# A minibinder for a Sphingomonas beta/gamma crystallin

The target was a beta/gamma crystallin from Sphingomonas.

Target sequence: MLRASVTMAMVGLLAAAPAAAKRKTPDAELAELLKGRTAEPAVRCITPTTNDSQRIISGKAIVYGNGRRIWVNVPIGRLDTMRWDDVLVTERFGGQLCRNDQIRVVDRFSRVPRPILRLGEFVPYVKGPARR

Starting binder: REYELISMGKSYIATVEGEEVTARVKNGSVTFRLDADTEEVVEQLDLSPEEKEYAIAFIRFLQEEFQ

The predicted pose of the binder on its target:
């Protein structure tokens, strides 16, 4: 007989186990970024190159760069007011970002003022030795 | 004056000179005046709906800052 229309059209069900696949905690997110890297002495200023990536880790830090060397900055102020999906605005002077520069936190939907944050020092983190 | 905008894991650069803003976006750059209508400026940009939200917030911030 006919039977074998059996192959159900399980449309794109890579319904992989989504369990516990929510956004990482800020601490876990930072730890993952720093895995395999060694901290270097903090510096006062950095000169970001154009198109370097920057990330906000909610309530925790701003991370600059994505290559062998990245810089982690823990801002001064009410860090709990800084979320990963905010707009952070920082004025650059001479193409540099330095300790104590102001950070303005802007919500996408609200004009309610947020407390001003300031950049802390930049701690470089470097991936292990590159061969060659 | 030069501003760095950080949003959604990316960085964008905007320069404000007098009454003009030049913003760098992934498809080039766009220049507009601070006194322009925000919605008109954003509609001229080739932005995704989510990017438009960030652009509107940023432009309004600049307009208030330079009042």
């Amino acid at each position: 007989m006919l039977r074998a229309s059996v192959t159900m059209a399980m449309v794109g069900l890579l319904a992989a186990a989504p369990a516990a696949a929510k956004r990482k905690t800020p601490d876990a997110e930072l730890a993952e970024l720093l895995k395999g890297r060694t901290a270097e002495p903090a510096v006062r200023c950095i000169t970001p190159t154009t198109n370097d990536s920057q990330r906000i880790i909610s309530g925790k830090a701003i991370v600059y760069g994505n290559g062998r060397r990245i810089w982690v900055n823990v801002p001064i102020g009410r860090l709990d007011t800084m979320r990963w999906d905010d707009v952070l605005v920082t004025e650059r002077f001479g193409g540099q970002l330095c300790r104590n520069d102001q950070i303005r936190v802007v919500d996408r939907f609200s004009r309610v003022p947020r407390p001003i944050l300031r950049l802390g020092e930049f701690v470089p983190y470097v991936k292990g030795p590159a061969r060659r | 004056r030069e501003y760095e905008l950080i949003s959604m894991g990316k960085s964008y650069i905007a320069t404000v000179e007098g009454e003009e803003v030049t913003a760098r976006v992934k498809n080039g750059s766009v220049t507009f005046r601070l006194d322009a209508d925000t919605e008109e400026v954003v509609e001229q940009l080739d932005l995704s709906p989510e990017e438009k939200e960030y652009a509107i917030a940023f432009i309004r911030f600049l307009q208030e800052e330079f009042q």

Every structure and binding outcome here came from a computer prediction, and nothing was measured in an assay.

## The second helix and the first strand

The first mutant carried F61->E, in the binder's second helix, and its predicted affinity was about that of its parent, the starting design. F61 had rested on the target's V89, R104 and V106. The glutamate left that patch for a salt bridge with target R111. Meanwhile, binder L5, I6 and M8 gained packing, while E53, Y54 and F58 lost some. Those changes may have offset one another, and the parent stayed.

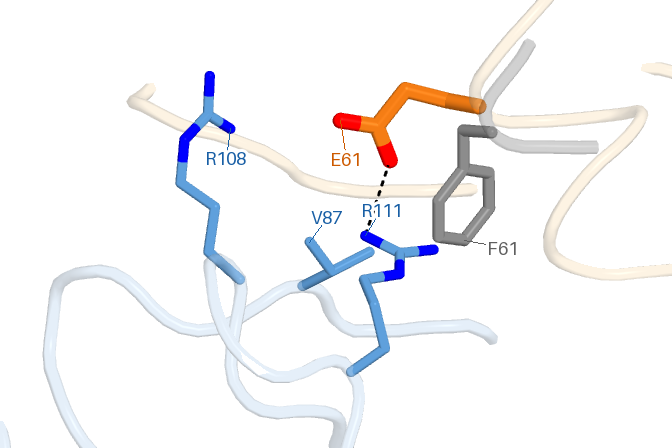
F61->E near target V87, R108 and R111, with the old binder laid onto the new pose, the old side chain gray, the new one orange and target residues blue. Throughout, dashed lines are the polar contacts of just the one model drawn; the description keeps to bonds found in a majority of the models.

With I6->H, in the binder's first strand, predicted affinity was lower. I6 had lain against target Q54 and Y64, its backbone hydrogen-bonded to that of target L88. The mutant could not be placed reliably on the target, so we had no new contacts to inspect. One plausible reading was that a polar ring made a poor substitute for a branched hydrocarbon here. I6 was kept.

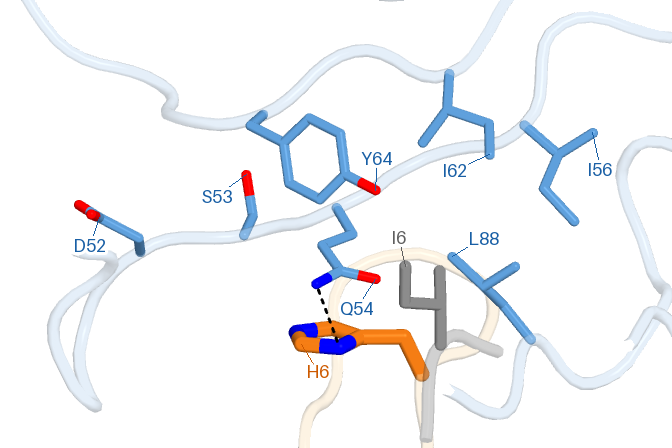
I6->H among target residues including Q54, I56, I62, Y64 and L88.

On the same strand, E4->D made little difference to the calculation. E4 had made a backbone hydrogen bond with target T90 and leaned on target R92. The shorter aspartate did both, adding a salt bridge to R92 and contact with target L97. Even an attractive-looking charge pair brought no clear gain, perhaps because charged groups must shed water to meet. The parent was unchanged.

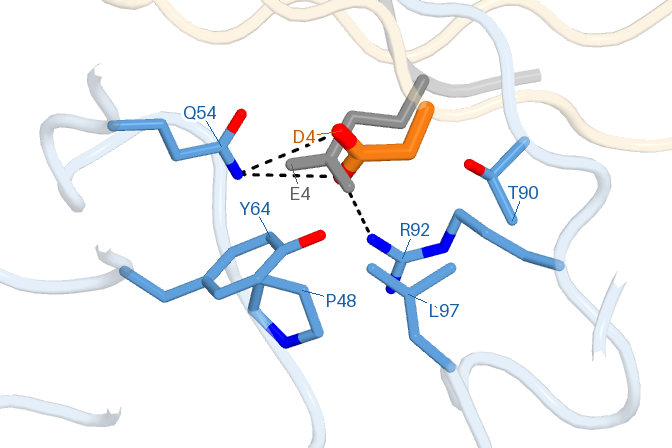
E4->D with target P48, Q54, Y64, T90, R92 and L97.

E50->Y, in the second helix, also came out level with the parent and was set aside. The glutamate had only grazed target R108, and the tyrosine did no more. An aromatic ring can stack on an arginine, but this position seemed too peripheral for that.

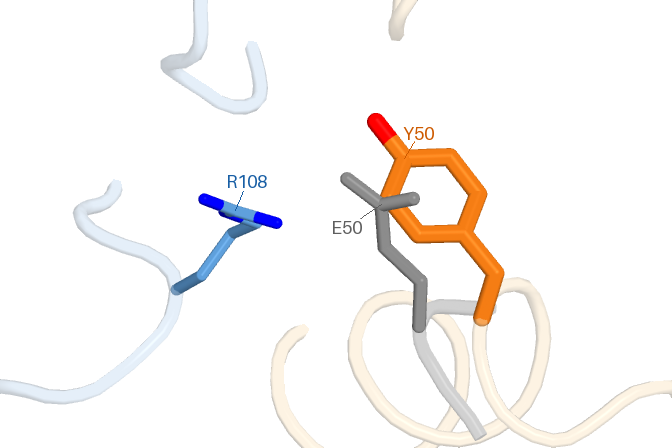
E50->Y beside target R108.

## The two strands and the neighboring helix

In the binder's second strand, S11->N left predicted affinity essentially unchanged. The serine had sat against target Q54. Asparagine kept that contact, hydrogen-bonded to Q54 through its own backbone, and reached the backbone of target T49 with another hydrogen bond. Such bonds may simply have replaced bonds to water. Serine remained in the parent.

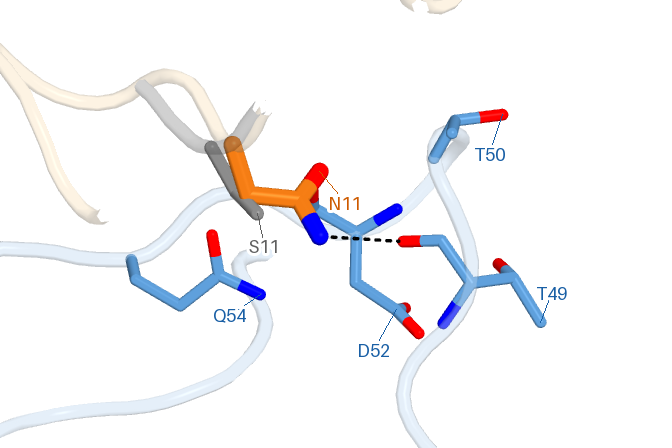
S11->N with target T49, T50, D52 and Q54.

The next mutant paired S7->H in the first strand with F58->L in the second helix, and the calculation showed no real preference. S7 had only brushed target D86, whereas histidine hydrogen-bonded to the backbone of target D85 and met V87. The leucine, though, lost the contact F58 had made with target V89. Binder L5 picked up V89, while binder E53 and Y54 lost packing. A gain on the strand could have masked a loss on the helix, but the mutations were not tested separately. Neither was retained.

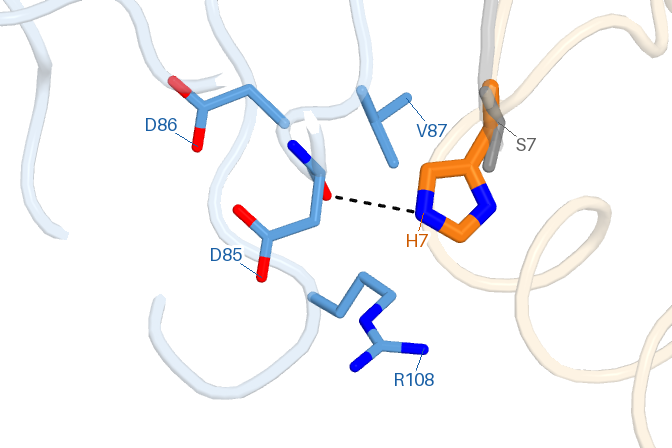
S7->H with target D85, D86, V87 and R108.

R60->P, in the second helix, was expected neither to help nor to hurt. R60 had lain against target R111, putting positive charges close together, and proline hardly reached that residue. Relief from repulsion may have been offset by proline's tendency to disturb a helix. In keeping with that, binder E53 lost its packing on target F109, and binder Y54 its packing on target V87 and R108, although binder L5 and M8 gained contacts. The parent stood.

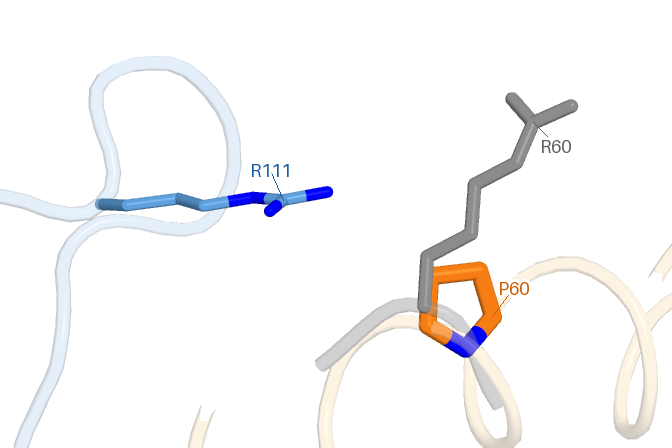
R60->P beside target R111, with the old binder laid onto the new pose.

## The beginning of the first strand

The mutation Y3->R was disfavored by the calculation. The binder's tyrosine had covered target V89 and E91. You might have expected an arginine to pair with that glutamate, but no trustworthy arrangement of the complex emerged. Losing the ring's broad packing surface was a possible cause, and Y3 stayed.

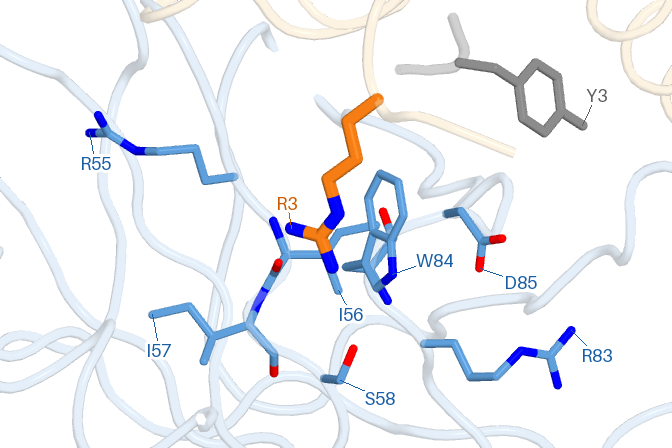
Y3->R, with the mutant laid onto the parent's pose and target R55, I56, I57, S58, R83, W84 and D85 drawn.

One residue along, E4->F gave a higher predicted affinity. Phenylalanine preserved the glutamate's backbone hydrogen bond to target T90 and its contact with R92, and it also reached target P48, Q54, Y64 and L97. Binder L5 lost its packing on target V87. The likely lesson was that, despite the nearby arginine, this site suited a large nonpolar ring that could settle among proline, tyrosine and leucine better than it suited either acid. This mutant became the parent.

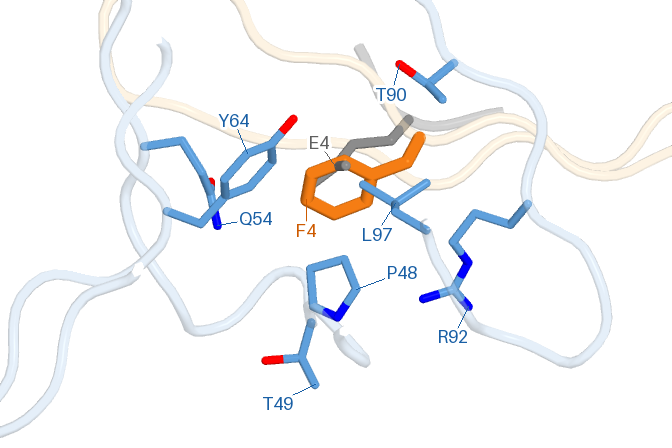
E4->F with target P48, T49, Q54, Y64, T90, R92 and L97.

On that new parent, E2->D was neutral in the prediction and was not carried forward. Both acids lay against target R92, formed a salt bridge with it and hydrogen-bonded to it backbone to backbone. The arginine was apparently flexible enough to accommodate either length.

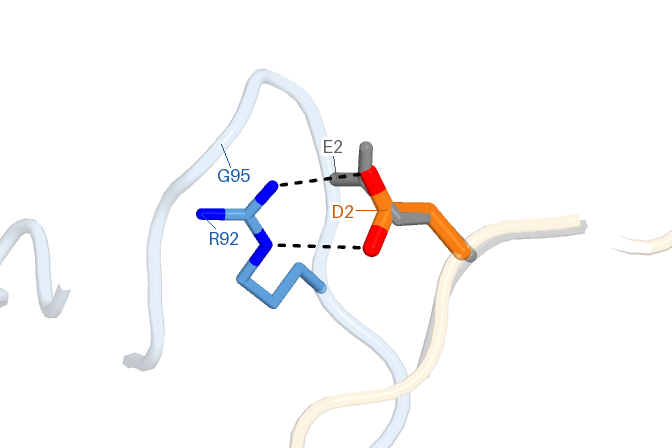
E2->D with target R92 and G95.

## The helices and the second strand

Back in the second helix, F61->W produced no appreciable shift in predicted affinity. Tryptophan occupied the same target patch as phenylalanine, made of V89, R104 and V106. The larger ring found no additional partner, which may be why it added nothing, and F61 was kept.

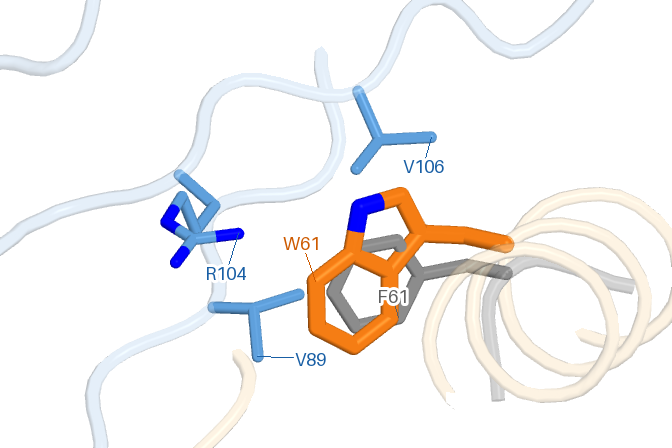
F61->W with target V89, R104 and V106.

The calculation was similarly indifferent to Y12->F, in the second strand. Y12 had made only glancing contact with target T50, and phenylalanine had no consistent partner. Elsewhere, binder L5 and I6 gained packing, while binder M8 slipped off target D85 and binder Y54 lost a hydrogen bond to target R108. The hydroxyl at position 12 appeared dispensable, but the parent stayed as it was.

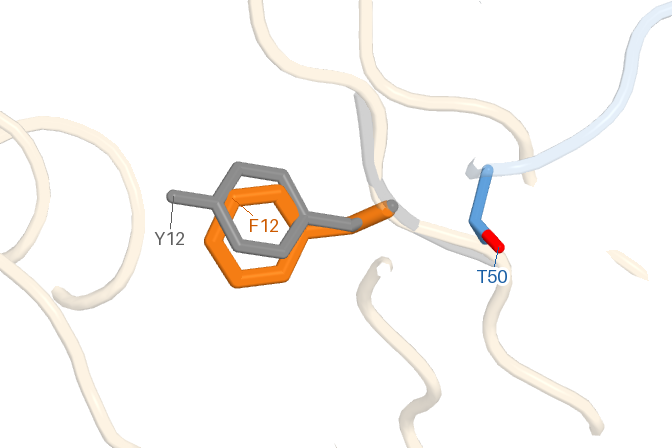
Y12->F beside target T50.

Together, S11->K in the second strand and E64->Q in the second helix were expected to reduce affinity. In this parent, S11 had hydrogen-bonded to target Q54 and to the backbones of T49 and D52, whereas the long lysine merely skimmed Q54. The neutral glutamine gave up E64's salt bridge with target R111. Binder G9 also lost its backbone bond to target Q54, and binder Y3 and I6 came off target V89 and Y64, respectively. Either mutation, or both, could have been responsible, and both were dropped.

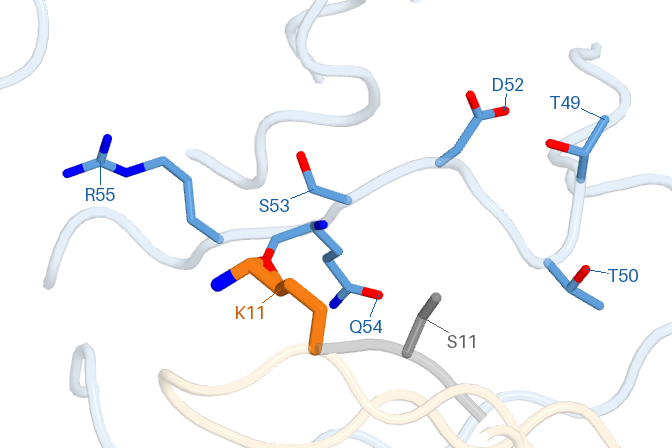
S11->K with target T49, T50, D52, S53, Q54 and R55.

With T38->P in the first helix and Y54->A in the second, predicted affinity was far higher. Binder position 38 had no lasting contact with the target as either threonine or proline. Y54 had packed against target V87 and R108 and hydrogen-bonded to R108, yet alanine scarcely reached either. So the contacts did not explain the result. The binder's own shape or seating might have changed, but neither mutation could be credited alone. Both went into the new parent.

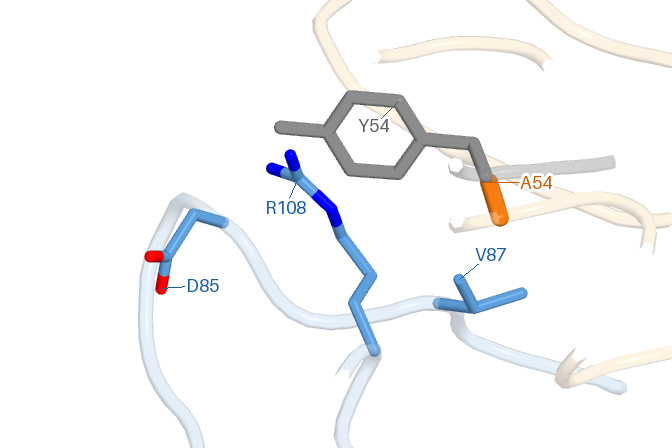
Y54->A with target D85, V87 and R108.

## Where binder and target strands paired

In the first strand, Y3->K was expected to hurt badly. The tyrosine's packing on target V89 and E91 disappeared, and the binder adopted a different pose. There, the lysine made a backbone hydrogen bond with target R92 but brought its positive charge close to that arginine. Both arginine and lysine had now been disfavored here, suggesting that a flexible, positive side chain could not stand in for the ring. The parent kept Y3.

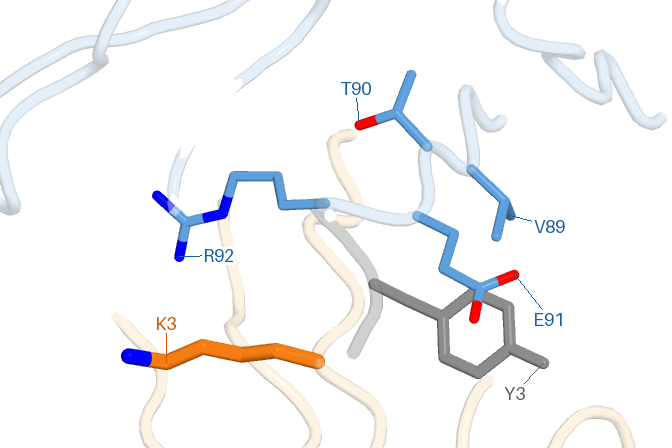
Y3->K with target V89, T90, E91 and R92.

Next door, F4->M was strongly disfavored by the calculation. Methionine held on to the backbone bond with target T90 and the packing on P48 and R92, but lacked the ring's contacts with Q54, Y64 and L97. Binder G9 and S11 also lost hydrogen bonds to target Q54 and T49, respectively, though binder L5 regained target V87. Being nonpolar seemed insufficient without the breadth and rigidity of the ring, and F4 stayed.

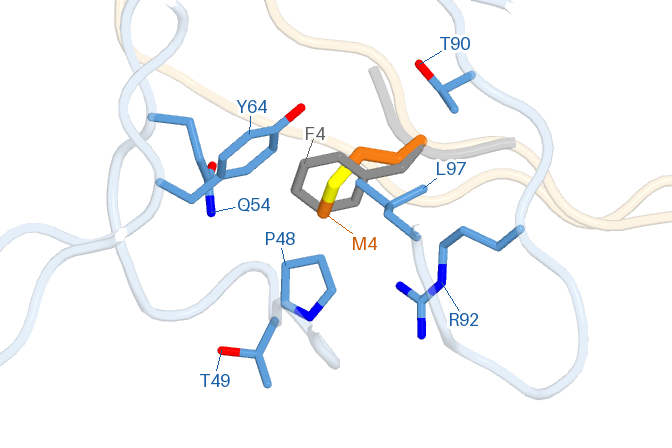
F4->M with target P48, T49, Q54, Y64, T90, R92 and L97.

L5->A, on the same strand, was expected to enhance affinity. Leucine and alanine alike made only marginal contact with target V87, L88 and V89, so the visible changes lay with other residues. Binder S7 gained packing on target V87 and a hydrogen bond to the backbone of D86. Binder I6 traded target Y64 for L88, while binder S11 lost its bond to target T49 and its packing on Q54. Perhaps the smaller side chain let the strand settle more comfortably along the target. The mutation was kept.

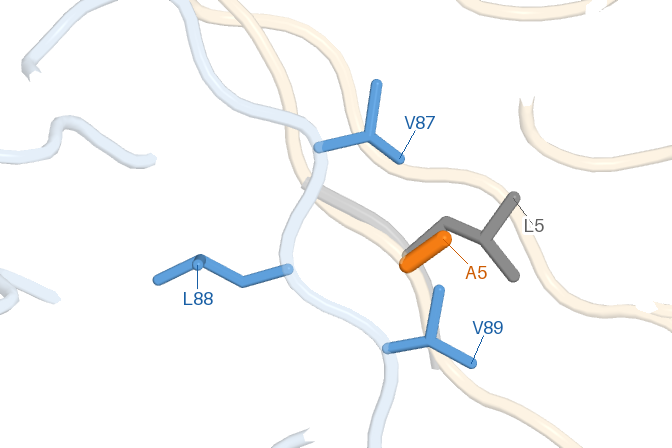
L5->A with target V87, L88 and V89.

## The interface as a whole

The best design in the series carried E4->F, L5->A, T38->P and Y54->A, and its predicted affinity was far higher than that of the start. Its interface was modelled with confidence.

Final binder: REYFAISMGKSYIATVEGEEVTARVKNGSVTFRLDADPEEVVEQLDLSPEEKEAAIAFIRFLQEEFQ

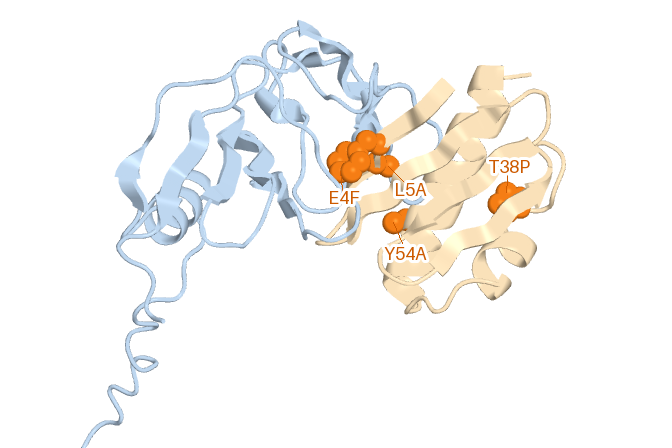
The whole final complex, with the target pale blue, the binder pale orange and the side chains that differ from the start as orange spheres.

So what did this target want from a binder? The predictions favored a first strand whose backbone paired with target R92, T90 and L88 through binder positions 2, 4 and 6. The clearest side-chain preferences lay on that strand: tyrosine at 3 over target V89 and E91, phenylalanine at 4 among target P48, Y64, R92 and L97, a small alanine at 5, and the nonpolar isoleucine at 6. Either acid served at binder position 2, and a small hydrogen-bonding residue, serine or asparagine, suited position 11.

The binder's second helix set E53, E64 and E65 against target R108, R111 and R104, respectively, and F58 and F61 against target V89, though it tolerated considerable change. Alanine at 54 and proline at 38 were favored as a pair. The calculations argued against a positive charge at binder position 3, methionine or an acid in place of the ring at 4, histidine at 6, and lysine at 11 combined with loss of the acid at 64.